# Mutating an antibody Fv against a MoaD/ThiS family protein

The target is a bacterial MoaD/ThiS family protein: MGVRFQPVGLLKSYCRDLMDPDGSIPLAGREGDTLEVVCRDLGLPVKMISLFLVNGLPQNRTYCLRAGDLVKCVALIGGG

The starting Fv, with each chain numbered sequentially: VH: EVQLVQSGAEVKKPGASVKVSCKASGYTFTNTRIHWVRQAPGQGLEWMGRIVPRNGNTNYAQKFQGRVTMTRDTSISTAYMELSRLRSDDTAVYYCARAISEYWGQGTLVTVSS VL: QSVLTQPPSVSEAPRQRVTISCSGSSSNTEFLPVHWYQQLPGKAPKLLIYYNDDRPAGVSDRFSGSKSGTSASLAISGLQSEDEADYYCAAQDIRLGSYVFGGGTKLTVL

All structures and binding outcomes here are computed predictions, with no affinity measurements behind them.

## Heavy Asn55 to Arg

Changing heavy Asn55 to Arg, in CDR-H2, gives a mutant that outperforms the starting design in silico and becomes the template for further mutations. The contacts do little to explain why. Asn55 hydrogen-bonds to the backbone of target Asp17, whereas Arg55 only grazes the stretch from Asp17 to Asp20, and light Tyr51 loses a hydrogen bond. A positive charge may simply suit this acidic stretch.

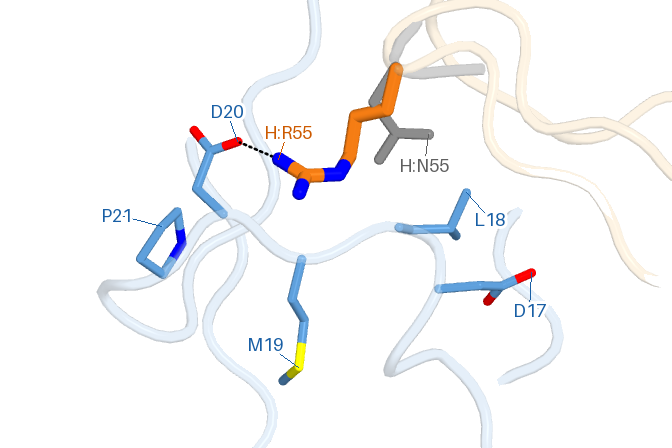
Heavy Asn55 (old side chain, gray) to Arg (new, orange), beside target Asp17 through Pro21 (blue). Each close-up shows one of several predicted models, with close polar atoms joined by dashes; the text counts only contacts that most of the models share.

## Light Tyr51 to His and Asp54 to Val

With light Tyr51 to His and Asp54 to Val, both in CDR-L2, the mutant scores below the template and is dropped. His51 still rests against target Pro45 and also reaches Gly43, but Val54 cannot keep the aspartate's salt bridge to target Lys47. That lost charge pair is a plausible cost, though the mutations are not tested separately.

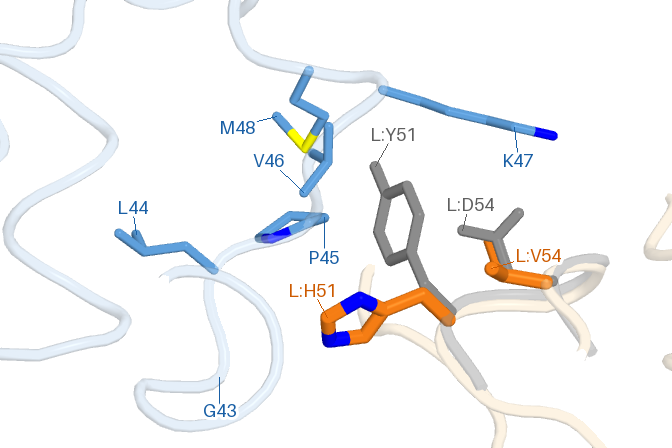
Light Tyr51 to His and Asp54 to Val, with target Gly43 through Met48.

## Heavy Thr32 to Val and light Ile94 to Thr

Heavy Thr32 to Val with light Ile94 to Thr is predicted to be advantageous, and both join the template. In CDR-H1, Thr32 only brushes target Leu18 and Asp41, while the similarly shaped but nonpolar valine settles against Asp41. Light position 94, in CDR-L3, has no lasting contact either way. Closer packing may help, but the credit belongs to the pair.

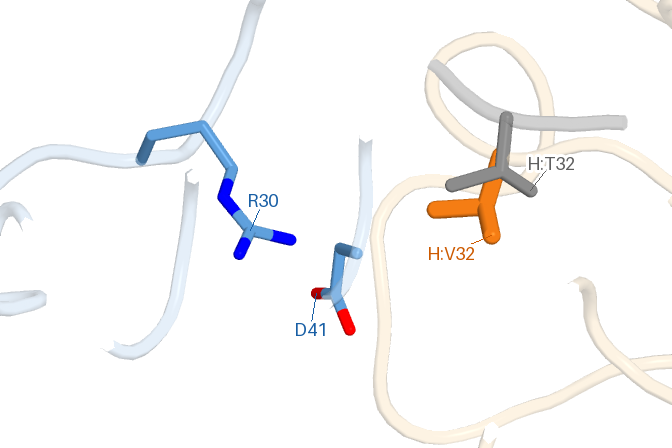
Heavy Thr32 to Val, with target Arg30 and Asp41.

## Light Tyr51 to Ala, Asp53 to Gly and Pro56 to Phe

The CDR-L2 mutant combining light Tyr51 to Ala, Asp53 to Gly and Pro56 to Phe is predicted to bind more weakly and is set aside. In the template, Tyr51 lies against target Tyr14, Gly43 and Pro45 and hydrogen-bonds to the Gly43 backbone, while Asp53 pairs with target Lys47. Alanine and glycine lose all of this, and Phe56 finds nothing to replace proline's faint contact with target Arg40. The loop probably needs its ring, its charge or both.

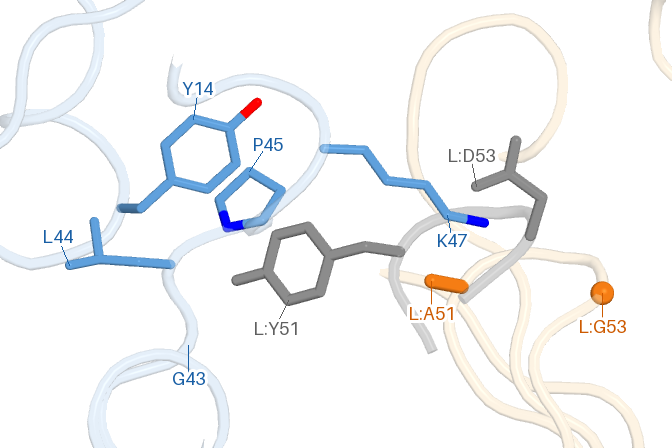
Light Tyr51 to Ala and Asp53 to Gly, with target Tyr14, Gly43, Leu44, Pro45 and Lys47.

## Heavy Asn31 to Ser, Arg55 to Lys and Arg98 to Met

Together, heavy Asn31 to Ser, Arg55 to Lys and Arg98 to Met score far below the template, which stays unchanged. Ser31 touches target Arg30 but gives up asparagine's packing against Leu27 and its hydrogen bond to the Ala28 backbone. Arg55 now hydrogen-bonds to the backbone at target Asp17 and Met19, and lysine keeps only the Met19 bond. In CDR-H3, Met98 still touches target Asp41 but cannot form a salt bridge. Any of these losses could contribute.

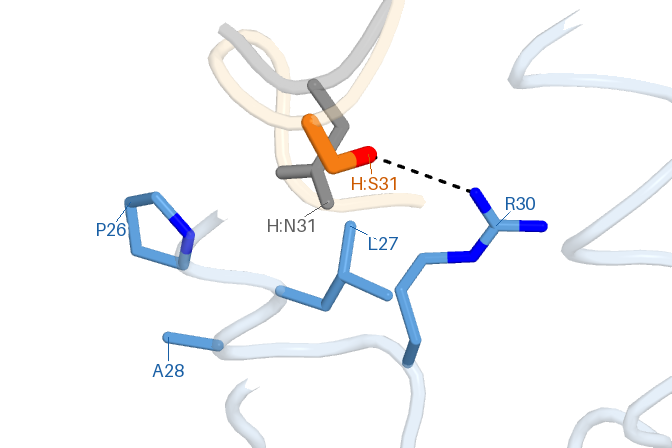
Heavy Asn31 to Ser, with target Pro26, Leu27, Ala28 and Arg30.

## Heavy Arg55 to Asn and light Gln92 to His

Heavy Arg55 to Asn plus light Gln92 to His is predicted to be severely damaging and is discarded. The mutant cannot be placed reliably on the target, so there are no new contacts to read. The reversion removes the arginine that bonds to the backbone of target Asp17 and Met19, while light Gln92, in CDR-L3, has no stable contact to lose. Yet the starting design docks with Asn55, so the size of the drop is unexplained.

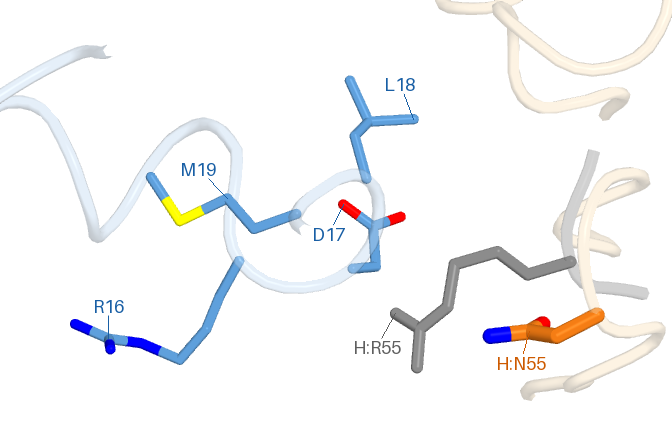
Heavy Arg55 to Asn, laid onto the template's pose, with target Arg16, Asp17, Leu18 and Met19.

## Heavy Arg54 to Tyr and Glu102 to Asp, light Pro33 to Leu

The mutant carrying heavy Arg54 to Tyr, heavy Glu102 to Asp and light Pro33 to Leu is predicted to bind more tightly and becomes the template. Tyr54 stays against target Pro26 but surrenders arginine's salt bridge to Asp20 and its hydrogen bond to the Leu18 backbone. Heavy position 102 makes no consistent contact before or after. In CDR-L1, Leu33 extends proline's contact with target Tyr14 to Pro45 and Met48. Fuller coverage of this hydrophobic patch may offset the polar losses, and heavy Arg55 now pairs with target Asp20.

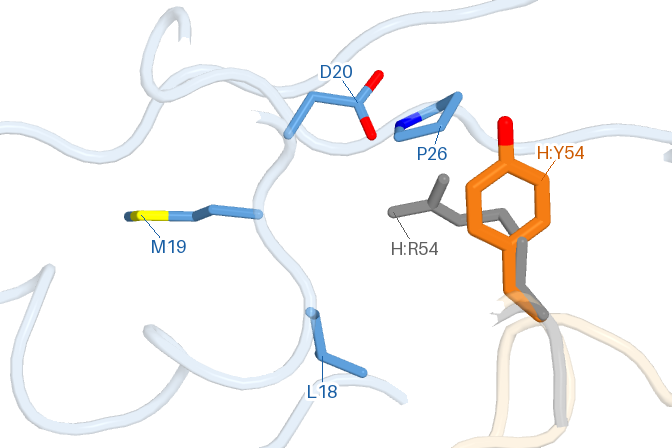
Heavy Arg54 to Tyr, with target Leu18, Met19, Asp20 and Pro26.

## Light Asp54 to Glu and Gln92 to His

Pairing light Asp54 to Glu with light Gln92 to His underperforms in silico, so neither is kept. The longer Glu54 preserves the salt bridge to target Lys47, and His92, like glutamine, only skims target Tyr14. Light Tyr51 trades its contacts with target Lys47 for others at Arg40, Gly43 and Leu44. These changes offer no clear cause.

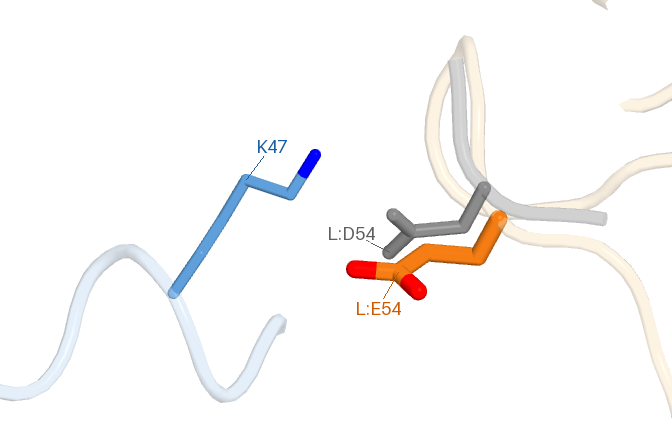
Light Asp54 to Glu, with target Lys47.

## Heavy Tyr54 to Trp and Arg98 to Tyr

Heavy Tyr54 to Trp with Arg98 to Tyr is predicted to bind much more weakly, and the template stands. Despite its larger ring, Trp54 makes only glancing contact with target Pro26, where tyrosine sits closely. Tyr98 loses the salt bridge to target Asp41 and gains nothing. Both mutants lacking Arg98 fall steeply, which suggests this charge pair matters, although each carries other mutations.

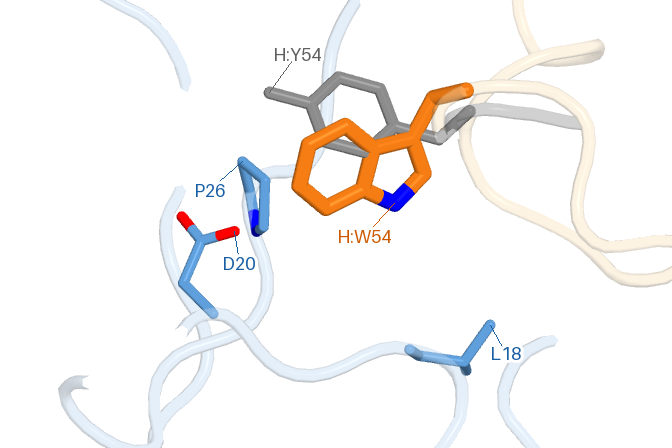
Heavy Tyr54 to Trp, with target Leu18, Asp20 and Pro26.

## Heavy Val52 to Lys and Arg55 to Val

Changing heavy Val52 to Lys and Arg55 to Val scores far below the template and is not pursued. No dependable binding pose emerges. In the template, Val52 nestles against target Asp17 and Leu18, and Arg55 pairs with Asp20. A long, charged lysine may fit that snug spot poorly, and valine at 55 cannot supply a salt bridge.

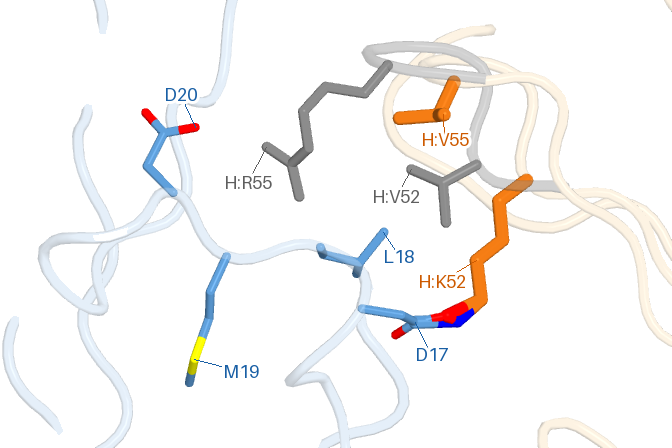
Heavy Val52 to Lys and Arg55 to Val, with target Asp17 through Asp20.

## Heavy Arg55 to Pro, light Leu33 to Arg and Asp53 to Glu

Heavy Arg55 to Pro, light Leu33 to Arg and light Asp53 to Glu are together predicted to be damaging and are left behind. The binder shifts on the target. Pro55 loses the salt bridge to target Asp20, and heavy Arg50 and Val52 stop packing against Asp17. Light Arg33 keeps target Tyr14 and hydrogen-bonds to Ser13 but leaves Pro45 and Met48, while Glu53 hardly reaches target Lys47. New CDR-H1 contacts apparently fail to compensate.

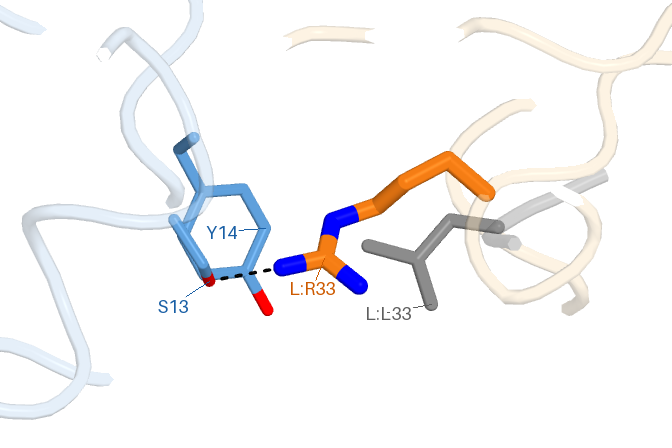
Light Leu33 to Arg, with the template laid onto the new pose, beside target Ser13 and Tyr14.

## Heavy Ser101 to Pro and light Phe31 to His

With heavy Ser101 to Pro and light Phe31 to His, the mutant scores above the template and replaces it. Heavy position 101 stays clear of the target, and light His31 gains only a faint touch of target Tyr14. Light Tyr51, meanwhile, picks up hydrogen bonds to the backbone of target Gly43 and Leu44. The benefit may be indirect, perhaps through proline stiffening CDR-H3.

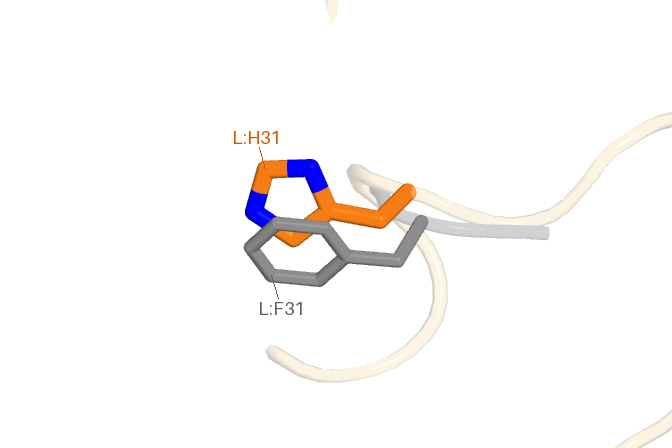
Light Phe31 to His, with no target residue close enough to draw.

## Heavy Ala99 to Val and Ile100 to His

Heavy Ala99 to Val and Ile100 to His, in CDR-H3, are predicted to be tolerated, scoring about level with the template, which is retained. Val99 meets target Asp41 as alanine does, while His100 loses isoleucine's marginal contact with target Arg40 and Gly43. A salt bridge that heavy Asp102 now makes to target Arg40 disappears, and CDR-H1 gains contacts, so the effects may cancel.

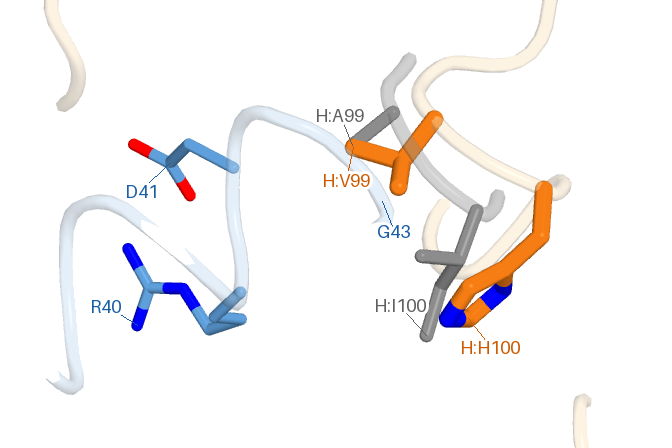
Heavy Ala99 to Val and Ile100 to His, with target Arg40, Asp41 and Gly43.

## Light Tyr51 to Phe and Gln92 to His

Light Tyr51 to Phe with Gln92 to His outperforms the template in silico, and both are adopted. Lacking a hydroxyl, Phe51 loses the hydrogen bonds to the backbone of target Gly43 and Leu44, but its ring lies along Gly43, Leu44 and Pro45, and its own backbone still bonds to Lys47. His92 now sits firmly against target Tyr14. The hydroxyl appears dispensable. His92 also occurs in two poorer mutants, so its effect may depend on the accompanying mutations.

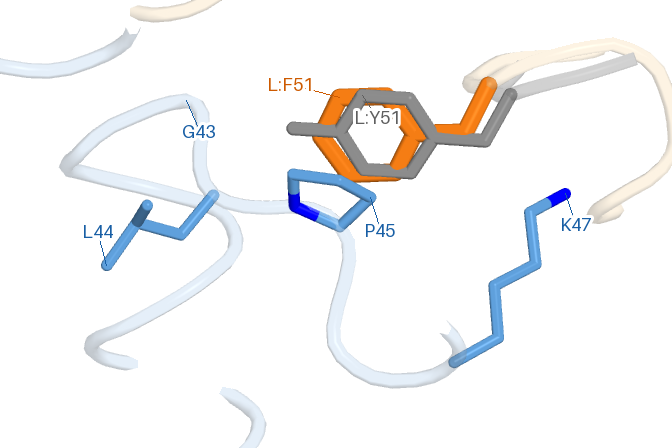
Light Tyr51 to Phe, with target Gly43, Leu44, Pro45 and Lys47.

## Light Leu33 to Arg and Asp53 to Glu

Light Leu33 to Arg with Asp53 to Glu scores about the same as the template and is not carried forward. Light Arg33 keeps target Pro45 but loses Tyr14, and Glu53 maintains the salt bridge to target Lys47. This pair fared worse alongside heavy Arg55 to Pro, which points to the proline as the earlier problem, though the template has changed since.

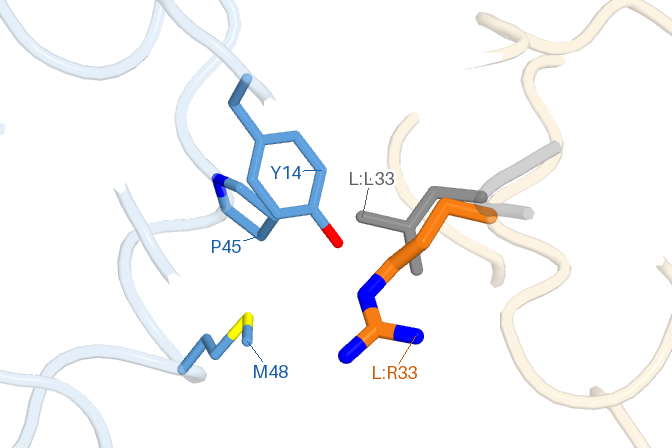
Light Leu33 to Arg, with target Tyr14, Pro45 and Met48.

## The resulting design

The best design is the template that gained light Phe51 and His92. It also carries heavy Val32, Tyr54, Arg55, Pro101 and Asp102, and light His31, Leu33 and Thr94. It scores far above the starting design, with a confidently predicted interface.

Its sequence: VH: EVQLVQSGAEVKKPGASVKVSCKASGYTFTNVRIHWVRQAPGQGLEWMGRIVPYRGNTNYAQKFQGRVTMTRDTSISTAYMELSRLRSDDTAVYYCARAIPDYWGQGTLVTVSS VL: QSVLTQPPSVSEAPRQRVTISCSGSSSNTEHLLVHWYQQLPGKAPKLLIYFNDDRPAGVSDRFSGSKSGTSASLAISGLQSEDEADYYCAAHDTRLGSYVFGGGTKLTVL

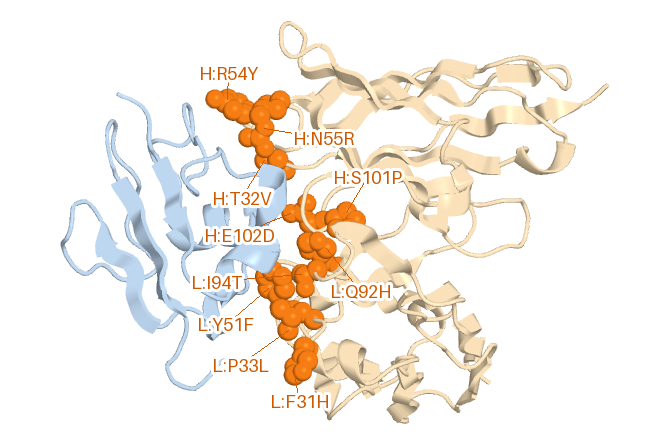
The final complex, with the target pale blue, the binder pale orange and side chains that differ from the start as orange spheres.

## What this target wants from a binder

The predictions favor arginines facing the target's acidic residues: heavy Arg33 and Arg50 at Asp17, Arg55 at Asp20, and Arg98 at Asp41. The first two are never mutated, so their case rests on contacts alone. Opposite target Lys47, the predictions favor acidic residues at light 53 and 54, with Glu tolerated at 53.

Around these charge pairs, the favored side chains fit closely: compact heavy Val52 against target Asp17 and Leu18, heavy Tyr54 on Pro26, and heavy Asn31 along the loop from Pro26 to Arg30. On the light chain, an aromatic ring at 51 covers target Gly43 to Pro45, while Leu33, His92 and Thr94 gather around target Tyr14. Light 33 also accepts Arg.

The predictions argue against replacing heavy Arg55 or Arg98, putting Lys at heavy 52 or Trp at heavy 54, and stripping CDR-L2 of its ring or negative charges. These warnings come largely from combined mutations, so each is an inference about the individual position.